# Side-chain swaps in a minibinder against a Parcubacteria cupin

The surface covered by the binder combined an acidic patch, a partly hydrophobic site on the β-strands and several exposed arginines. It belonged to a Cupin 2 conserved barrel domain-containing protein from the Parcubacteria group.

Target sequence: MKDCVLIRKKEVNNVLALEPMRGKRQLEPFRALFLSKKIPFGIMEDHEVSEAEAEVHKHEADLWIGLEGKAEFIYGGELVEPWIREGTHSNELGGEDIKGGTKVVLKAGDILYIPAGQPHMHTSSKTARMLIIKIPER

Starting minibinder, 65 residues: VRAVEDMSPAELDRLQDELRRAMDEVQDAASSSDPGSPEARELRRALRRLLREEFGGFYDYMFRF

In silico complex, binder last:
């Protein structure tokens, strides 16, 4: 049985005020809470990311909510040169690209639901910060 | 896969910084020529494969969302 967790708007705003770092990262302290399985979500930062790998979660949906900036997502289609991610019991795939996917821009306030099994990837030419919620499916 | 849950906060920070810097170098590979060319894309792909081999399960942990 897990405890309830309350995160105040001020705590989120403090995290969003952090200086960005080039690349992809999960922002603290939410990353630590996510890793210890106290919460099923985190805040993802893409900063000056021009190229990314694609992924598939076979038994999780992603719910992406824009918090700051904008990110380009590609979803659907098929993974190119996929590999099985280590330690995932073949439930998580990486990929070098997506063939035939749909491109969208996720802006602050936008919501994108990606069902389990759907390929997806995201980049940002500037700074994007997004709430990502993992939803178990099937 | 490496057990990320067993890593200390300091080890997680070091590995994250190291991998982030390495991925920055991958992103910059061939950036002084035609970064969209098939050759540049193939180089970056090969470099990412090498990083996946080097970092093992931590690579997949860091870039899975």
């Amino acid at each position: 049985m897990k405890d309830c967790v309350l995160i105040r708007k001020k705590e989120v705003n403090n995290v969003l005020a952090l200086e960005p770092m080039r690349g992809k990262r999960q922002l603290e302290p939410f990353r630590a809470l996510f890793l210890s399985k106290k919460i099923p979500f985190g805040i993802m930062e893409d900063h000056e990311v021009s190229e990314a790998e694609a992924e598939v979660h076979k038994h999780e949906a992603d719910l992406w909510i824009g918090l700051e900036g904008k990110a380009e997502f590609i979803y659907g289609g098929e993974l190119v040169e996929p590999w099985i991610r280590e330690g995932t019991h073949s439930n998580e795939l990486g990929g070098e690209d997506i063939k035939g996917g749909t491109k969208v821009v996720l802006k602050a306030g936008d919501i994108l639901y990606i069902p389990a099994g759907q390929p997806h990837m995201h980049t940002s030419s500037k700074t994007a910060r997004m709430l990502i919620i993992k939803i178990p499916e099937r | 896969v490496r057990a990320v849950e067993d890593m200390s906060p300091a080890e997680l920070d070091r590995l994250q910084d190291e991998l982030r810097r390495a991925m920055d170098e991958v992103q910059d590979a061939a950036s002084s020529s035609d970064p969209g060319s098939p050759e540049a894309r193939e180089l970056r792909r090969a470099l990412r494969r090498l990083l996946r081999e080097e970092f093992g399960g931590f690579y997949d942990y860091m870039f899975r969302f």

Binder helix 1 lay along target Met21, Arg22 and Arg31, while helix 2 faced the acidic patch of target Glu51, Glu53 and Glu96. Helix 3 met target Arg85 and Glu86, and the binder's tail reached the strands. All structures and outcomes here came from a predictive model, and binding was never measured. Each trial was built on and compared with the incumbent, the best design up to that point.

## 1. Arg48Tyr and Tyr59Glu

With Arg48Tyr and Tyr59Glu, predicted affinity decreased sharply. Arg48 on helix 2 had formed salt bridges with target Glu51, Glu53 and Glu96, and Tyr59 on helix 3 had hydrogen-bonded to the same Glu53. The variant could not be placed reliably, plausibly because it lost a positive charge and gained a negative one beside these acids.

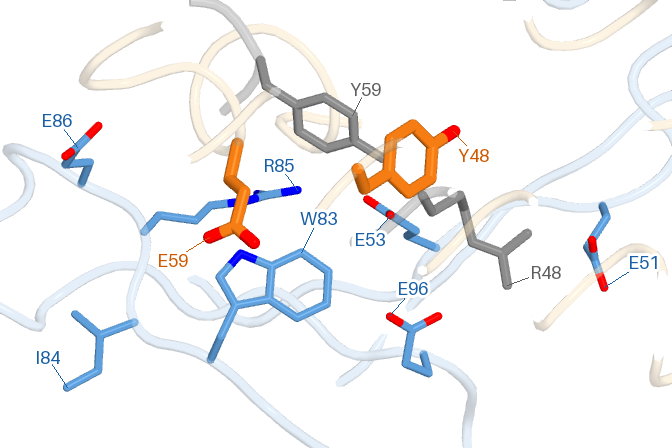
Arg48Tyr and Tyr59Glu laid onto the earlier pose near target Glu51, Glu53 and Glu96, with old side chains gray, new ones orange and target residues blue. Here and below, any dashes link polar atoms that lie close in one sampled model; a bond that most other predictions lack is treated as absent in the text.

## 2. Gln16Tyr and Arg52Leu

The Gln16Tyr and Arg52Leu variant was predicted to bind much more weakly. Gln16 on helix 1 had hydrogen-bonded to target Arg31, while Arg52 on helix 2 had paired with target Glu53 and Glu96 and rested against target Trp83. Leucine cannot form those salt bridges, although no dependable pose emerged to show what either swap did.

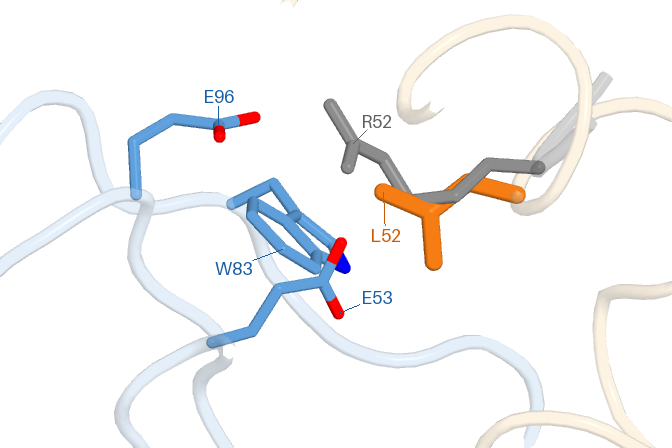
Arg52Leu laid onto the earlier pose beside target Glu53, Trp83 and Glu96.

## 3. Arg44Lys and Arg52Tyr

Arg44Lys with Arg52Tyr was strongly disfavored by the calculation, which left the binder's position uncertain. Arg44 on helix 2 had formed a salt bridge with target Glu51. Lysine retained that charge, so the loss of charge at position 52 seemed the likelier cause.

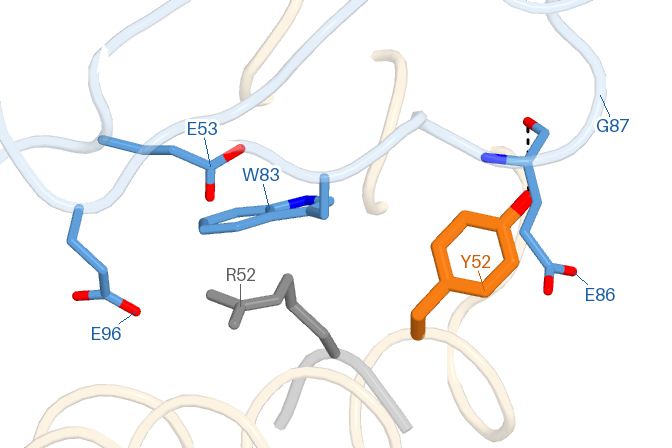
Arg52Tyr with target Glu53, Trp83 and Glu96.

## 4. Leu12Phe and Gly57Ser

Leu12Phe and Gly57Ser increased predicted affinity, and both were carried forward. On helix 1, Leu12 had lacked a stable contact, whereas Phe12 lay against target Arg31, a suitable partner for an aromatic ring. On helix 3, the backbone hydrogen bond from Gly57 to target Glu86 gave way to a glancing contact. This suggested a benefit from phenylalanine, without isolating it.

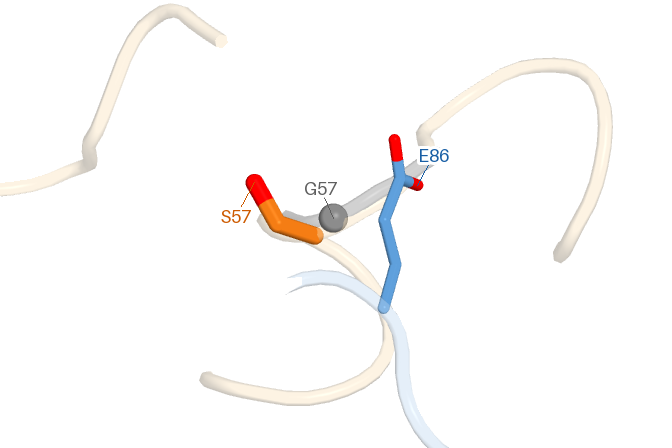
Gly57Ser beside target Glu86.

## 5. Ser57Glu and Tyr59Ile

After Ser57Glu and Tyr59Ile, the modelled interaction became far weaker, and no trustworthy complex was obtained. Ser57 had grazed target Glu86, which might repel a glutamate. Isoleucine, meanwhile, lacked the hydroxyl with which Tyr59 could hydrogen-bond to target Glu53.

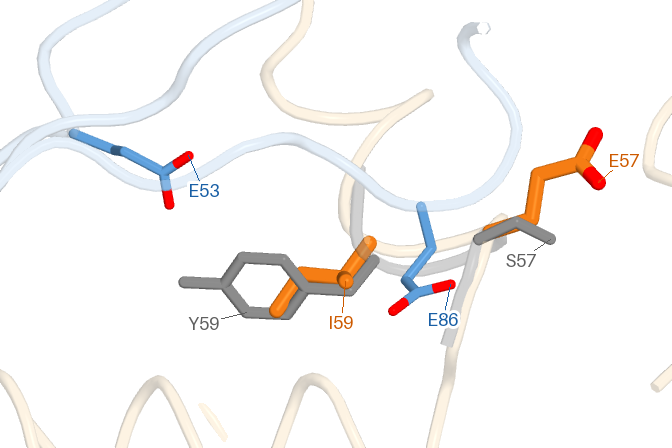
Ser57Glu and Tyr59Ile near target Glu53 and Glu86.

## 6. Arg45Gln and Asp60Asn

Arg45Gln with Asp60Asn left predicted affinity essentially unchanged, and the incumbent stayed. On helix 2, Gln45 still touched target Glu96 but lost the salt bridge to target Asp97. On helix 3, Asn60 remained against target Arg85, trading a salt bridge with it for a hydrogen bond to the backbone of target Glu86. Neither charge appeared essential, unless the effects offset each other.

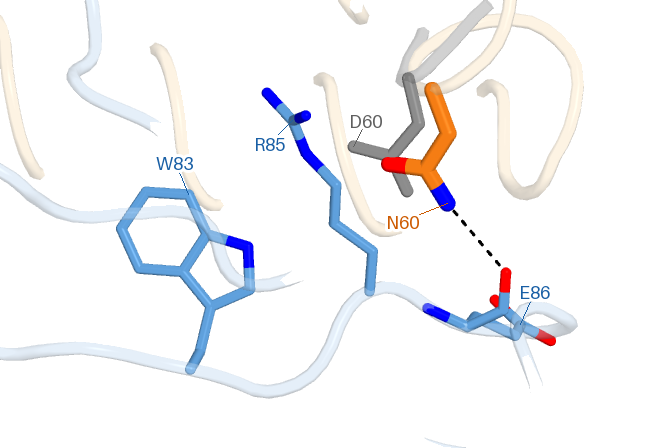
Asp60Asn with target Trp83, Arg85 and Glu86.

## 7. Asp60Thr

The Asp60Thr variant was predicted to bind more tightly and became the incumbent. Threonine gave up the salt bridge to target Arg85, stayed packed against it and hydrogen-bonded to the backbone of target Glu86. Asparagine had done likewise, so these contacts did not fully explain the gain. Threonine's branched shape may have seated helix 3 better, since the backbone of binder Phe63 also gained a hydrogen bond to target Arg85.

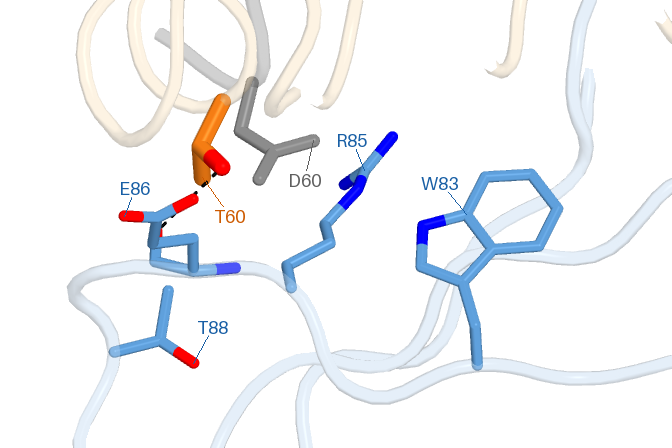
Asp60Thr with target Trp83, Arg85, Glu86 and Thr88.

## 8. Gln27Met and Arg48His

Gln27Met and Arg48His gave a design expected to be a much weaker binder. Gln27 on helix 1 had hydrogen-bonded to the backbone of target Glu48, whereas methionine only skimmed the surface. His48, shorter than arginine and mostly neutral, brushed target Glu51 and made no salt bridges. Binder Arg52 also lost its bridge to target Glu53, suggesting a wider loosening at the acidic patch.

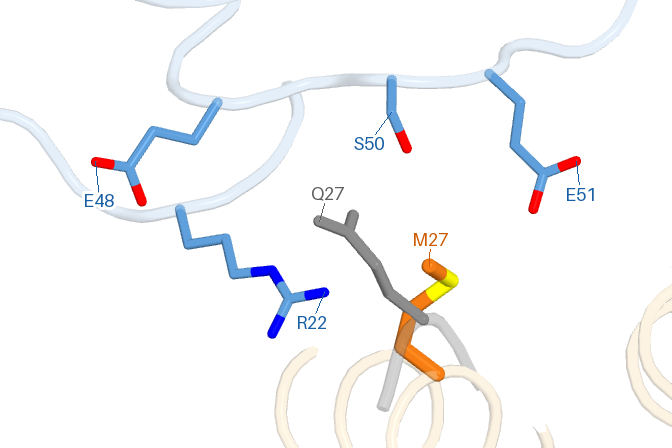
Gln27Met near target Arg22, Glu48, Ser50 and Glu51.

## 9. Gly56Lys and Arg64His

Combining Gly56Lys with Arg64His greatly weakened the modelled interaction and changed the pose. Loop position 56 made only marginal contact with target Glu86, before and after. In the tail, Arg64 had formed salt bridges with target Glu60 and Glu92, but histidine found no lasting partner, which may have removed an anchor.

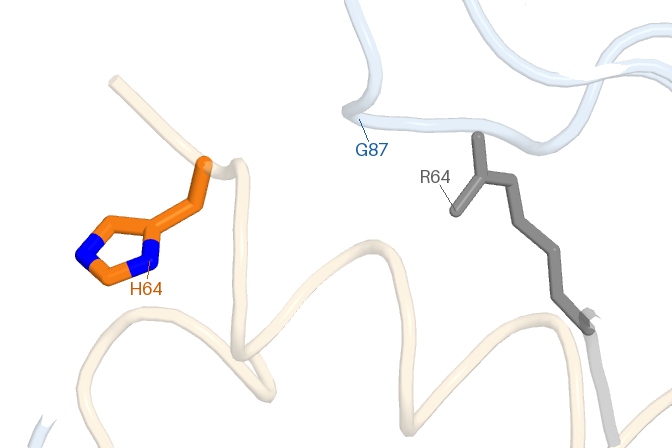
Arg64His near target Gly87, with the old binder laid onto the new pose.

## 10. Phe12Trp and Tyr61Arg

For Phe12Trp with Tyr61Arg, predicted affinity fell steeply and the binding geometry was unresolved. Both original rings had touched target Arg31. Tyr61 on helix 3 had also hydrogen-bonded to target Gln26 and Arg31 and leaned on target Leu35. Repulsion between arginines or the extra bulk of tryptophan could have been responsible.

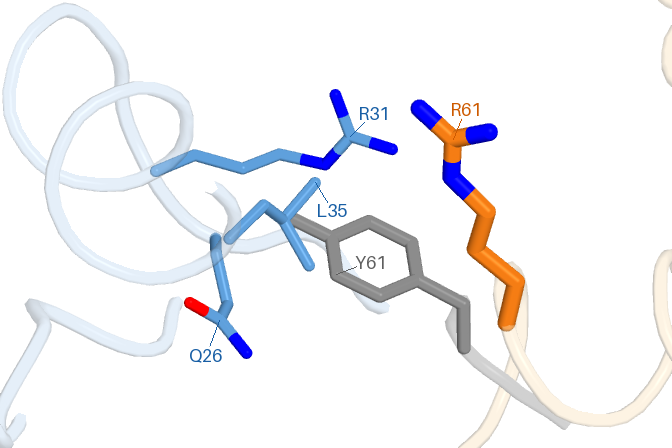
Tyr61Arg with target Gln26, Arg31 and Leu35.

## 11. Arg45Gln and Phe65Leu

The Arg45Gln and Phe65Leu variant was predicted to bind about as tightly as the incumbent and was not retained. Gln45 touched target Glu96 without the former salt bridge. Leu65 lost contact with target Trp64 but still nestled among target Gln26, Phe34, Met44, Ile132 and Lys134, its backbone hydrogen-bonded to target Glu55 and His57. This site apparently accepted a smaller hydrophobic side chain.

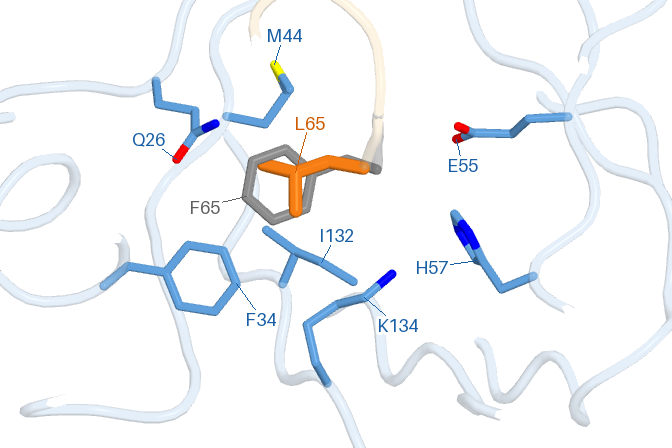
Phe65Leu among target Gln26, Phe34, Met44, Glu55, His57, Ile132 and Lys134.

## 12. Tyr59Leu and Tyr61Gln

Tyr59Leu and Tyr61Gln were heavily disfavored by the calculation, which yielded no reliable arrangement. Each tyrosine had combined packing with hydrogen bonding, Tyr59 at target Glu53 and Tyr61 around target Gln26 and Arg31. Leucine offered no polar group and glutamine no ring, so each probably filled only part of that role.

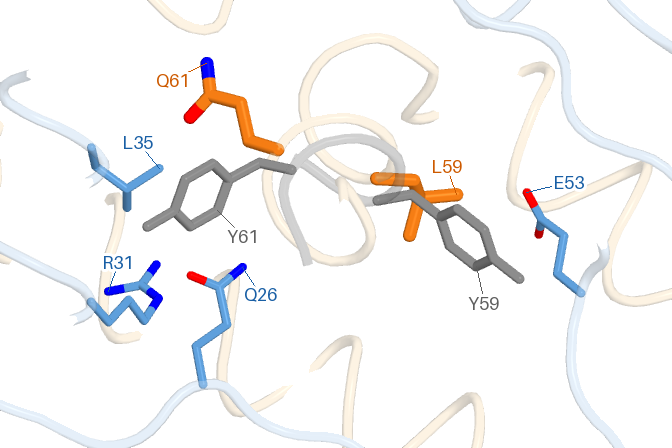
Tyr59Leu and Tyr61Gln with target Gln26, Arg31, Leu35 and Glu53.

## 13. Arg14Ala and Arg20His

With Arg14Ala and Arg20His, the modelled interaction grew stronger, and both helix 1 swaps entered the incumbent. Position 14 had no persistent contact in either design, and His20 lay against target Met21 as arginine had. The contacts did not explain the gain, though less positive charge near target Arg22, Lys24 and Arg25 might have helped.

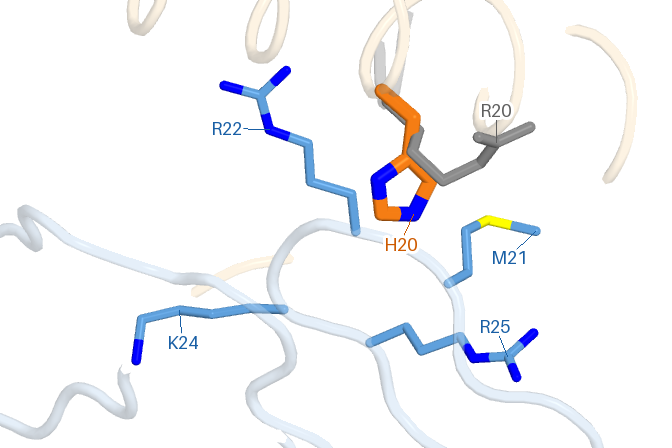
Arg20His beside target Met21, Arg22, Lys24 and Arg25.

## 14. Asp17Ala

Asp17Ala alone caused a large decrease in predicted affinity. Neither residue at this helix 1 position engaged the target steadily. Elsewhere, however, binder Arg48 lost its salt bridge to target Glu53, and binder Asp13 approached the like-charged target Glu28. The effect was presumably indirect, perhaps through the arrangement of the helices.

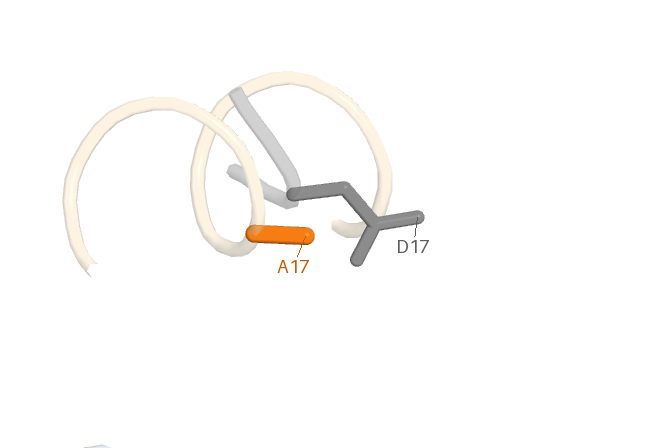
Asp17Ala, with no target residue close enough to be drawn.

## 15. Arg45Ser and Arg52Ile

The design carrying Arg45Ser and Arg52Ile was expected to be a far weaker binder. Ser45 replaced a salt bridge to target Glu96 with a hydrogen bond. Ile52 still touched target Trp83 but could not pair with target Glu53 or Glu96. Because variants lacking the charge of Arg45 had been tolerated, position 52 was the more probable cause.

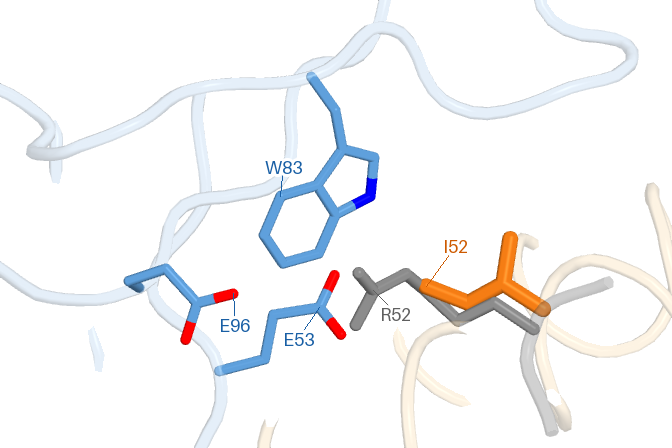
Arg52Ile with target Glu53, Trp83 and Glu96.

## 16. Phe12Leu and Thr60Asn

Phe12Leu together with Thr60Asn lowered predicted affinity substantially. Leu12 lost the packing against target Arg31, although binder Gln16 gained a hydrogen bond to that arginine. Asn60 preserved threonine's contacts with target Arg85 and Glu86. The result agreed with trials 4 and 7, but could not be assigned to either swap alone.

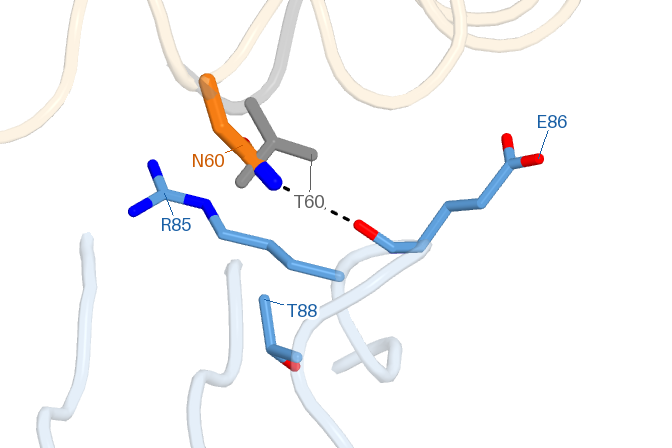
Thr60Asn beside target Arg85, Glu86 and Thr88.

## The resulting design and the target's preferences

The best design was that of trial 13, carrying Leu12Phe, Arg14Ala, Arg20His, Gly57Ser and Asp60Thr. It was predicted to bind far more tightly than the starting design, with a confidently modelled interface.

Final sequence: VRAVEDMSPAEFDALQDELHRAMDEVQDAASSSDPGSPEARELRRALRRLLREEFGSFYTYMFRF

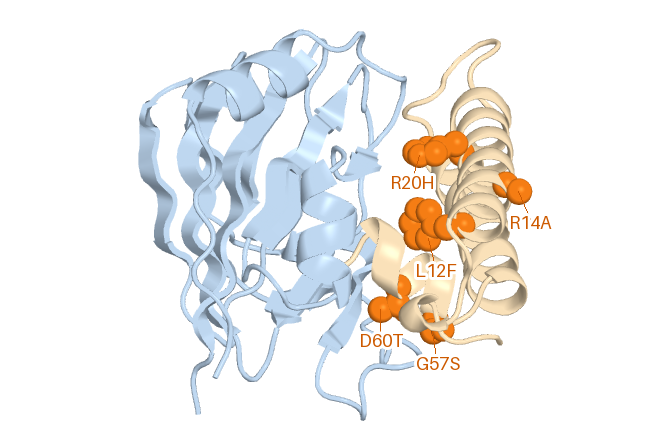
The whole final complex, with the target pale blue, the binder pale orange and side chains that differ from the start as orange spheres.

Most swaps came in pairs, so preferences at single positions were largely inferred. The predictions favored long, positive side chains at binder positions 48 and 52 for the acidic patch, and at 64 for target Glu60 and Glu92. They also favored tyrosines at 59 and 61 for combined packing and hydrogen bonding, threonine at 60, and phenylalanine at 12 against target Arg31. Binder Asp24 and Asp28 paired with target Arg22 but were never varied. Binder position 65 appeared to accept phenylalanine or leucine, and position 45 arginine or glutamine.

Positive charge seemed useful only where it met acids, since replacing binder Arg14 and Arg20 together was favored. The calculations argued against replacing the arginines at 48, 52 or 64 with neutral residues, giving up the helix 3 tyrosines, placing glutamate near target Glu53 or Glu86, and trimming binder Asp17 merely because it lacked a direct contact.